The target is the NUMOD4 motif from Bacillota.

Target sequence: MNYLMLDKDDITKSYGKISKKELLKELDFKEYQLVSFLNNQGVFREKYILVEDDEKDGILIGEVTGKKARKYYATRDGRFYIKWASGCITELYPFPKKRGNETIAVIRFNRKERYAKNLIASLFIKEMNKSDFVILKDGNWENISVENLEIISQKEYRSISRKKEQKKVGKFINNQLFKKYSSAWDASKDLCISYQTVIDYCYNTVKDPKQDLRWI

Starting minibinder: SLRAAEAEYDELDDRLFTLLNKKAKYEKIVRPSGGGTPRDKILQRLAAILQPMIEATEARMRYVQALIDALQ

Predicted structure:
């Protein structure tokens, strides 16, 4: 049996699931103590109200009426499905599309394509505006569960992208790390050599090198 | 007619969903192993066969959409 962890101050926010076994272990409870805790709406980890996971159909994200009536649903674990008027259920799989050097999961329904991560974030985290960006905490484009998503500002997104693109440089002496640099620019300034020369050292393209510089 | 074009577009959209969904499912199953097993190699080939069918369906949908736009 699983429980949903809902924000104690906003029960429309879910932070994931926890099993009964994990609850008993973390709280060091016997089963009757857990029942009492839940019945008294105990606050878990100082933040969450626990409710039984009722295996709902997810959130309705679209509908077609008429002859081929159907409803489209999304769940907080990043899955999508169609409920047909017949009662049949079809899982809807996102497909990959390239955007520059990145792969992005795309979902198509009701004649429109959408970035799947943006849809999940807007449904289960908060309503998004034009300056909001969705990042994947583990960097895996296929993992679009709510727990792996974070909504950040455009300013914050540019700052993270800049840091990720900066490779750190190490100066080694006798195969031991002597000094660290946050970037090749910092190393070039300290060592009084050009930025490109630092790059060439780190890629081992310098003929007769006078220093041992490496990416770290 | 407009009604006939819109009905064809809806059928093409249903076909595109089926093809995309099968291809995406097969690719998802294969992705962890990279196609290292005989079963995964079969699924990779099936996904590859679906790609030209998807492209043909998309091309037909673009044509039918243009027809709908012209009839409005």
């Amino acid at each position: 049996m699983n429980y949903l962890m809902l924000d104690k101050d906003d029960i429309t926010k879910s932070y994931g699931k926890i099993s009964k076994k994990e609850l008993l272990k973390e709280l060091d409870f016997k089963e009757y103590q857990l029942v009492s805790f839940l019945n008294n709406q105990g606050v878990f980890r100082e933040k969450y109200i626990l409710v039984e996971d009722d295996e709902k159909d997810g959130i309705l994200i679209g509908e077609v009426t008429g002859k081929k009536a159907r409803k489209y649903y999304a769940t907080r674990d990043g899955r999508f499905y169609i409920k047909w008027a017949s009662g049949c259920i079809t899982e809807l799989y996102p497909f990959p599309k390239k955007r520059g050097n990145e792969t992005i999961a795309v979902i198509r329904f009701n004649r429109k394509e959408r970035y799947a991560k943006n849809l999940i974030a807007s449904l289960f985290i908060k309503e998004m505006n034009k300056s909001d960006f969705v990042i994947l905490k583990d960097g895996n484009w296929e993992n679009i569960s709510v727990e792996n998503l974070e909504i950040i500002s455009q300013k914050e997104y540019r700052s993270i992208s800049r840091k990720k693109e900066q490779k750190k440089v190490g100066k080694f002496i006798n195969n031991q790390l002597f000094k660290k640099y946050s970037s090749a620019w910092d190393a070039s300034k300290d060592l009084c050599i050009s930025y490109q020369t630092v790059i060439d050292y780190c890629y081992n393209t310098v003929k007769d090198p006078k220093q041992d510089l490496r990416w770290i | 007619s407009l009604r006939a074009a819109e009905a064809e577009y809806d059928e093409l959209d249903d076909r595109l969903f089926t093809l995309l969904n099968k291809k995406a499912k097969y690719e998802k199953i294969v992705r962890p192993s990279g196609g290292g097993t005989p079963r995964d190699k079969i699924l990779q080939r099936l996904a590859a066969i679906l790609q030209p069918m998807i492209e043909a369906t998309e091309a037909r949908m673009r044509y039918v959409q243009a027809l709908i736009d012209a009839l409005q």

All structures and effects on binding described here are computed predictions, not measurements.

## Candidate 1: F17W/N21D

In the starting binder, our first working design, Phe17 rests against the target's Ile82 and Leu92. The binder's Asn21 also touches Leu92 and hydrogen-bonds to the target backbone at Glu91 and Tyr93. The predicted outcome is a greatly destabilized complex.

No reliable binding pose emerges. Aspartate lacks asparagine's side-chain hydrogen-bond donor, and tryptophan needs more room, so either swap could be responsible.

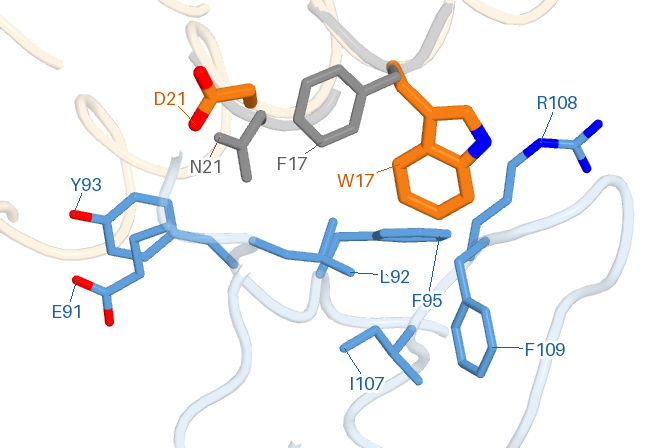
F17W/N21D laid onto the earlier pose near target Leu92, Tyr93 and Arg108, with old side chains gray, new ones orange and target residues blue. Each close-up shows one of several predicted models, with close polar atoms joined by dashes; only those that persist from model to model count as bonds in the text.

## Candidate 2: K28Q/R31I

Binder Lys28 lies against target Tyr93, while binder Arg31 contacts target Trp141 and forms a salt bridge with Glu142. K28Q/R31I is expected to weaken binding sharply.

The binder's placement becomes uncertain. Both swaps remove positive charge, and losing the attraction to Glu142 is a plausible cost.

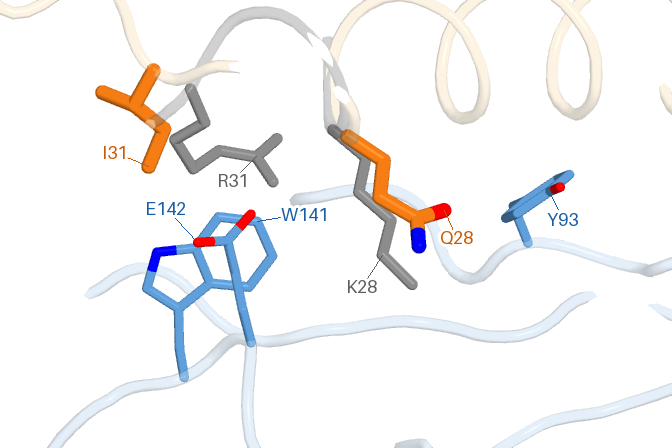
K28Q/R31I beside target Tyr93, Trp141 and Glu142.

## Candidate 3: F17H/E27N

These swaps replace Phe17, which meets target Ile82 and Leu92, and Glu27, which only grazes target Pro96. The variant is predicted to bind far more weakly than the working design.

Its contacts cannot be assigned with confidence. Histidine is more polar than phenylalanine and E27N removes a charge, but the cause remains unclear.

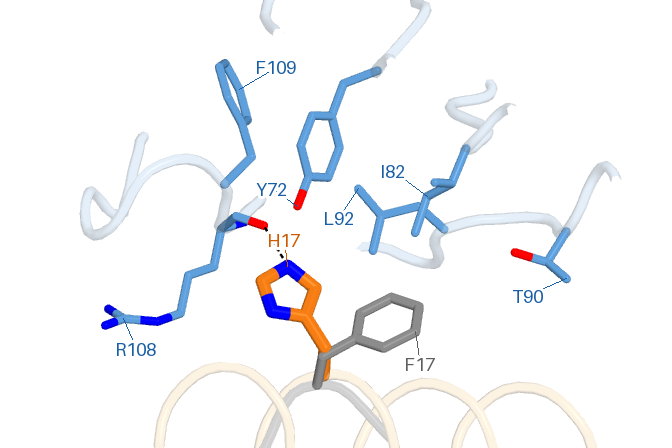
F17H among target Ile82, Leu92 and Arg108.

## Candidate 4: F17D/N21W/A24W

Phe17 and Asn21, both touching target Leu92, change along with Ala24, which sits against target Tyr93 and Phe95. The computed result is a far less stable complex.

There is no dependable pose. Tryptophans may crowd a close approach between helix and target, and N21W removes the amide that bonded to the target backbone.

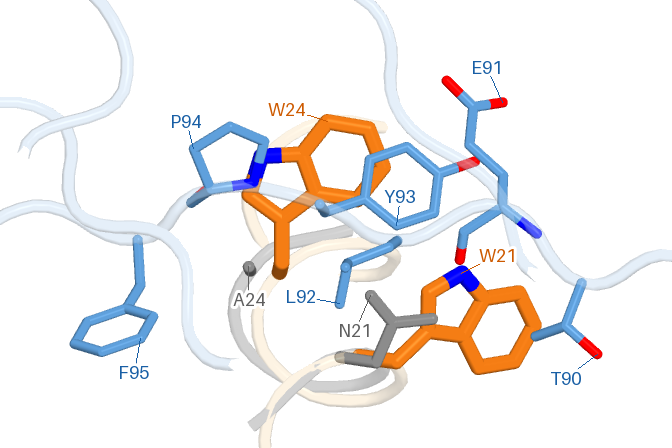
N21W and A24W laid onto the earlier pose near target Glu91, Tyr93 and Phe95.

## Candidate 5: F17N/N21F

Here the ring that meets target Ile82 and Leu92 trades places with the amide that bonds to the target backbone. F17N/N21F is expected to reduce binding severely.

The prediction settles on no clear arrangement. A phenyl ring cannot supply Asn21's hydrogen bonds, a reasonable explanation, although this pair does not separate the swaps.

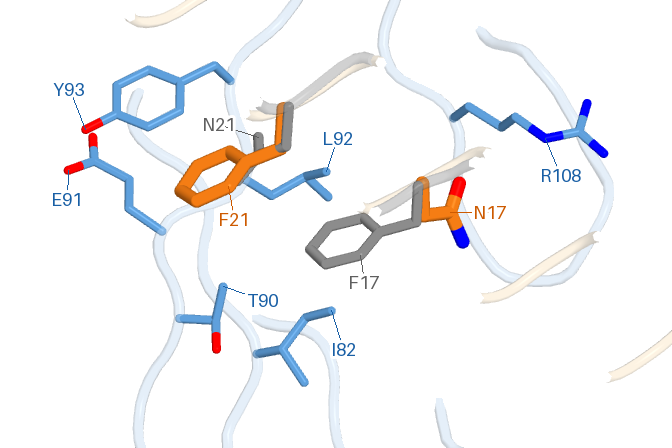
F17N/N21F superimposed on the earlier pose, with target Ile82, Glu91, Leu92 and Tyr93.

## Candidate 6: L16D/N21L

Binder Leu16 leans on target Arg108, and Asn21 holds the backbone of target Glu91 and Tyr93. This variant is predicted to show much weaker binding than the working design.

No trustworthy pose shows whether Asp16 pairs with Arg108. Leucine is near asparagine in size, so the problem at position 21 may be lost hydrogen bonding more than bulk. Aspartate is also a poor helix former.

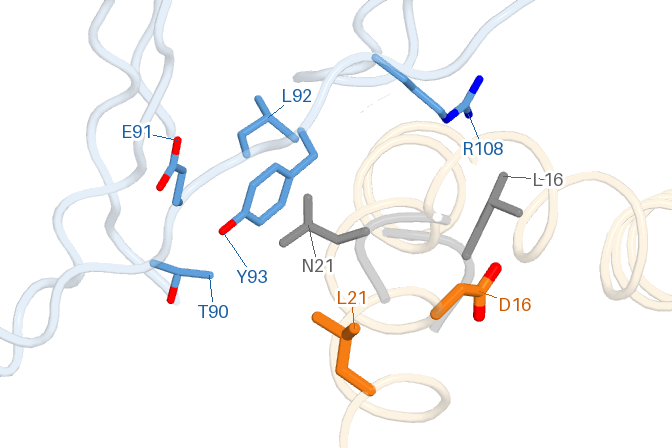
L16D/N21L laid onto the earlier pose beside target Glu91, Tyr93 and Arg108.

## Candidate 7: E6K/N21K

Lysines replace Glu6, which just brushes target Arg111, and the backbone-binding Asn21. The prediction is a strongly destabilized complex.

The new interface is unresolved. Lysine's side chain donates hydrogen bonds but cannot accept them as an amide does, and added positive charge may suit the nearby target arginine poorly.

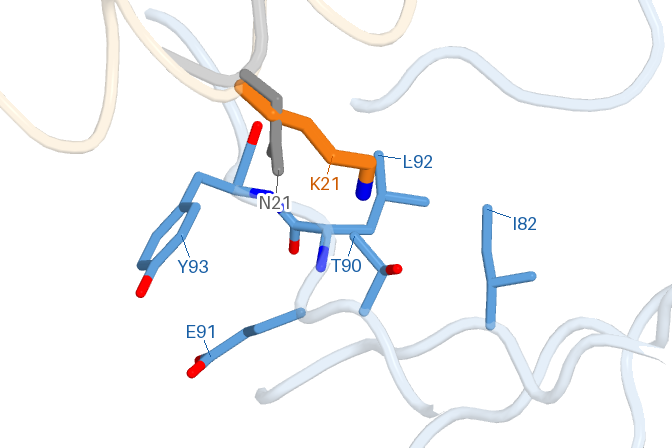
N21K superimposed on the earlier pose near target Glu91, Leu92 and Tyr93.

## Candidate 8: E6D/K25G/R31Y

Binder Glu6 skims target Arg111, Lys25 rests on target Tyr93, and Arg31 engages target Trp141 and Glu142. Together, the swaps are expected to weaken binding greatly.

The binder finds no convincing position. Tyrosine cannot preserve the salt bridge, while glycine removes a contacting side chain and tends to loosen helices. Both may contribute.

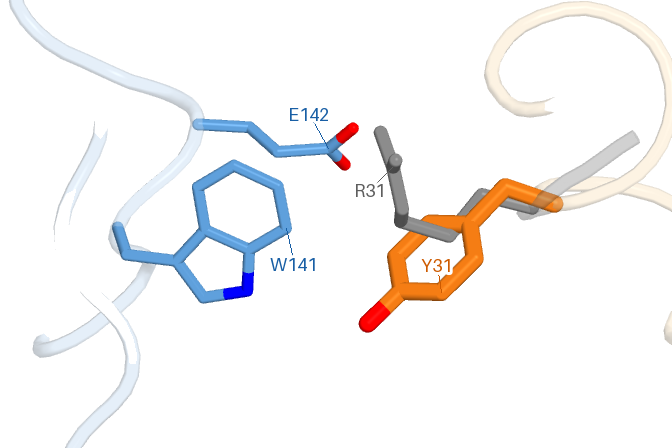
R31Y next to target Trp141 and Glu142.

## Candidate 9: Y9W/A24K

Binder Tyr9 lies along target Arg111, and Ala24 tucks against target Tyr93 and Phe95. The variant is predicted to bind much less well than the working design.

Its pose is too uncertain to read. A long, charged lysine may fit badly where a methyl group met aromatic residues, though Y9W could also matter.

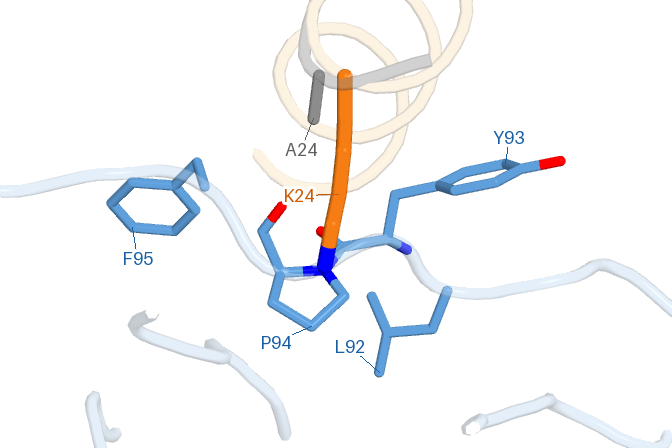
A24K laid onto the earlier pose near target Tyr93 and Phe95.

## Candidate 10: A24F/R31Q

Ala24, beside target Tyr93 and Phe95, now changes with Arg31, the partner of target Trp141 and Glu142. The modelled outcome is a large loss of complex stability, so the starting sequence remains the working design.

No reliable contacts are available. Crowding at position 24 and loss of the salt bridge are both plausible, and each fits the earlier candidates.

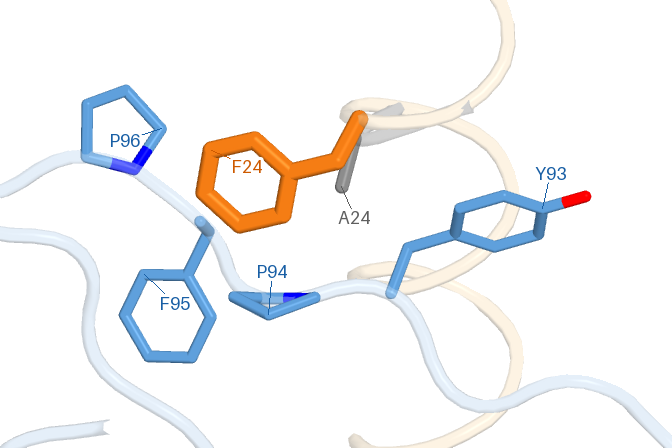
A24F superimposed on the earlier pose beside target Tyr93, Pro94 and Phe95.

## Candidate 11: F17N/R39L

Phe17 contacts target Ile82 and Leu92, whereas Arg39, on the binder's second helix, has no consistent target partner. F17N/R39L is expected to improve binding greatly and becomes the working design.

Asn17 hydrogen-bonds to target Arg108, while Leu39 makes no lasting contact. An amide oxygen suits arginine's hydrogen-bond donors, which may explain the gain, although R39L could contribute indirectly. Candidate 5 also carried F17N, so N21F now looks the likelier cause of that loss.

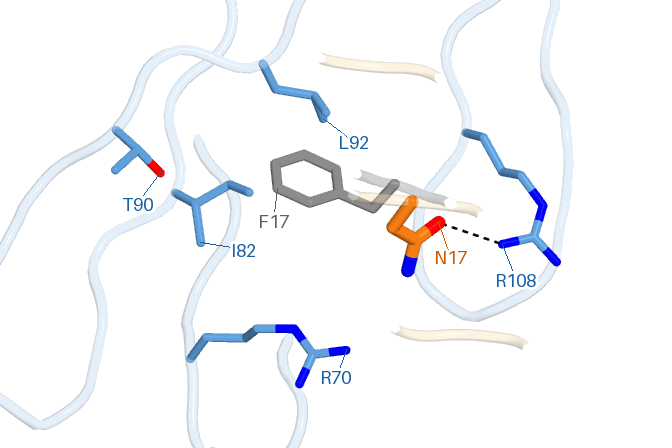
F17N with target Ile82, Leu92 and Arg108.

## Candidate 12: K41F/R45A

Neither Lys41 nor Arg45, both on the binder's second helix, consistently touches the target. The variant is predicted to bind more strongly than the working design, and both swaps are kept.

Phe41 and Ala45 also stay off the interface, so contacts do not explain the gain. Less positive charge might ease the approach to an arginine-rich site.

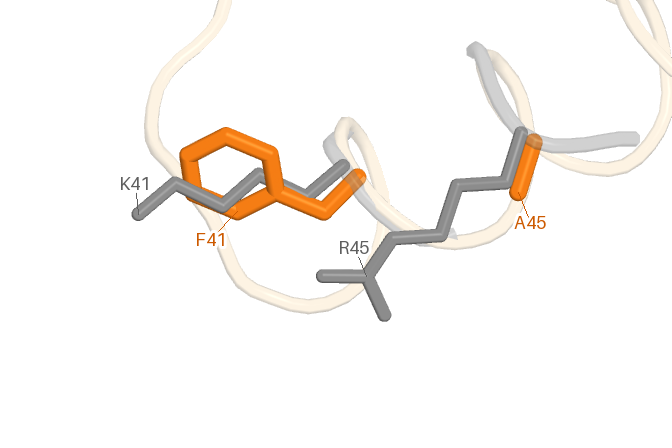
K41F/R45A, with no target residue near enough to draw.

## Candidate 13: T18Y/P32E/G36E

The binder's Thr18 and Pro32 lie in the first helix and Gly36 in the loop, all without a regular target contact. The predicted outcome is a more stable complex, and all three swaps carry forward.

Tyr18 and Glu36 gain no steady partner, and Glu32 sits near the like-charged target Glu142. However, binder Lys28 gains a salt bridge to Glu142, while Arg31 keeps its own but loses its close packing there. Removing proline may let the helix end adjust, though no swap is isolated.

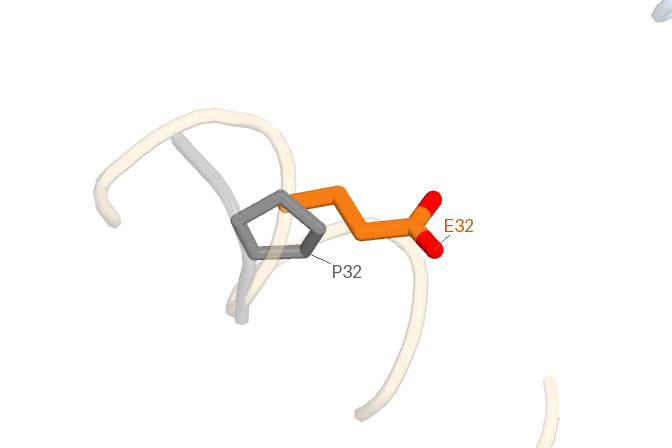
P32E, with no target residue close enough to be shown.

## Candidate 14: Y9N/D13E

Binder Tyr9 rests on target Arg111, and Asp13 forms a salt bridge with target Arg108. Y9N/D13E is expected to leave binding about as it is, and the working design stays.

Asn9 hardly reaches Arg111. Glu13 keeps the salt bridge, lies against Arg111 and hydrogen-bonds to its backbone. A close approach between binder Glu58 and target Glu113 also disappears. These gains may simply offset the lost tyrosine contact.

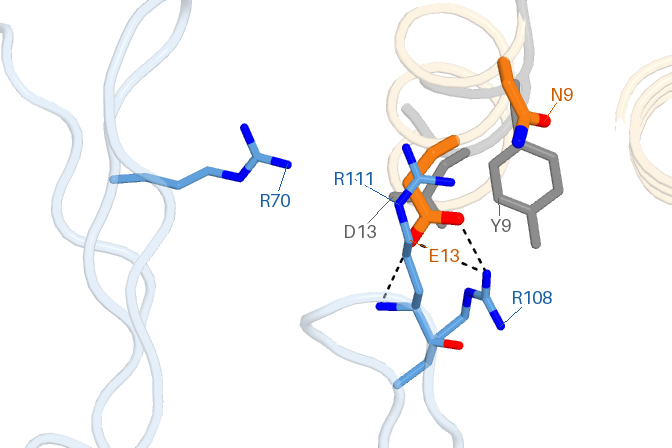
Y9N/D13E near target Arg70, Arg108 and Arg111.

## Candidate 15: D10A/L46E

Binder Asp10 forms a salt bridge with target Arg111, while Leu46, on the second helix, has no persistent target contact. The variant is predicted to show stronger binding than the working design, and it is adopted.

Ala10 only grazes Arg111, Glu46 finds no steady partner, and binder Asp14 loses its salt bridge to target Lys68. The contacts therefore do not explain the result. Alanine's preference for helices is one possibility.

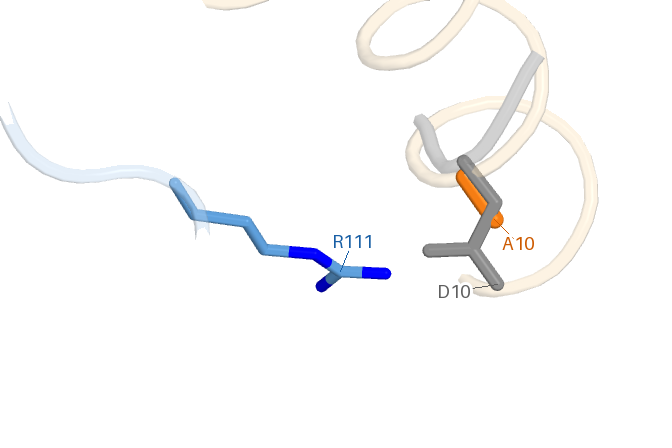
D10A beside target Arg111.

## The resulting design

The best design overall combines D10A/F17N/T18Y/P32E/G36E/R39L/K41F/R45A/L46E. It has a confidently modelled interface and is predicted to bind far better than the start.

Final sequence: SLRAAEAEYAELDDRLNYLLNKKAKYEKIVRESGGETPLDFILQAEAAILQPMIEATEARMRYVQALIDALQ

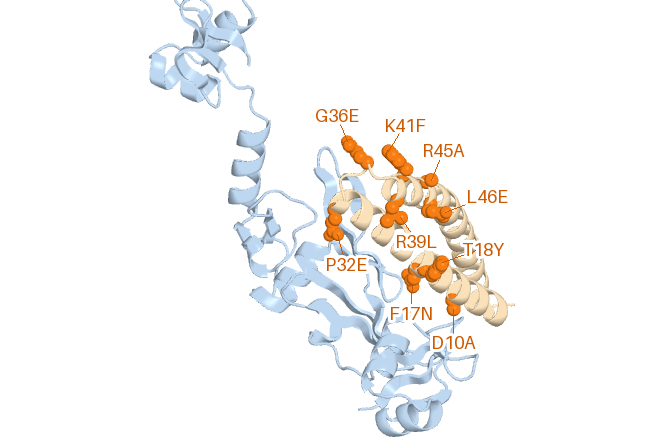
The final complex, with the target pale blue, the binder pale orange and side chains that differ from the start as orange spheres.

## What this target wants

The predictions favor an interface carried by the binder's first helix. At one end, acidic and polar side chains meet target arginines: Asp13 and Asn17 engage Arg108, and Asp14 pairs with Arg70. Binder Tyr9 and Leu16 add packing against Arg111 and Arg108, respectively. The Asp10 salt bridge appears dispensable.

In the middle, the favored residues are an asparagine at 21 to bond with the target backbone, a hydrophobic Leu20 against target Phe95, and a small Ala24 against Tyr93 and Phe95. Farther along, long basic side chains fit: Lys25 and Lys28 rest on target Tyr93, Arg31 meets target Trp141, and Lys28 and Arg31 pair with target Glu142.

The predictions argue against replacing Asn21, enlarging Ala24 or removing the charge at 31, while less positive charge on the second helix accompanies better predicted binding. Every candidate combines swaps, so these preferences for individual positions remain inferences.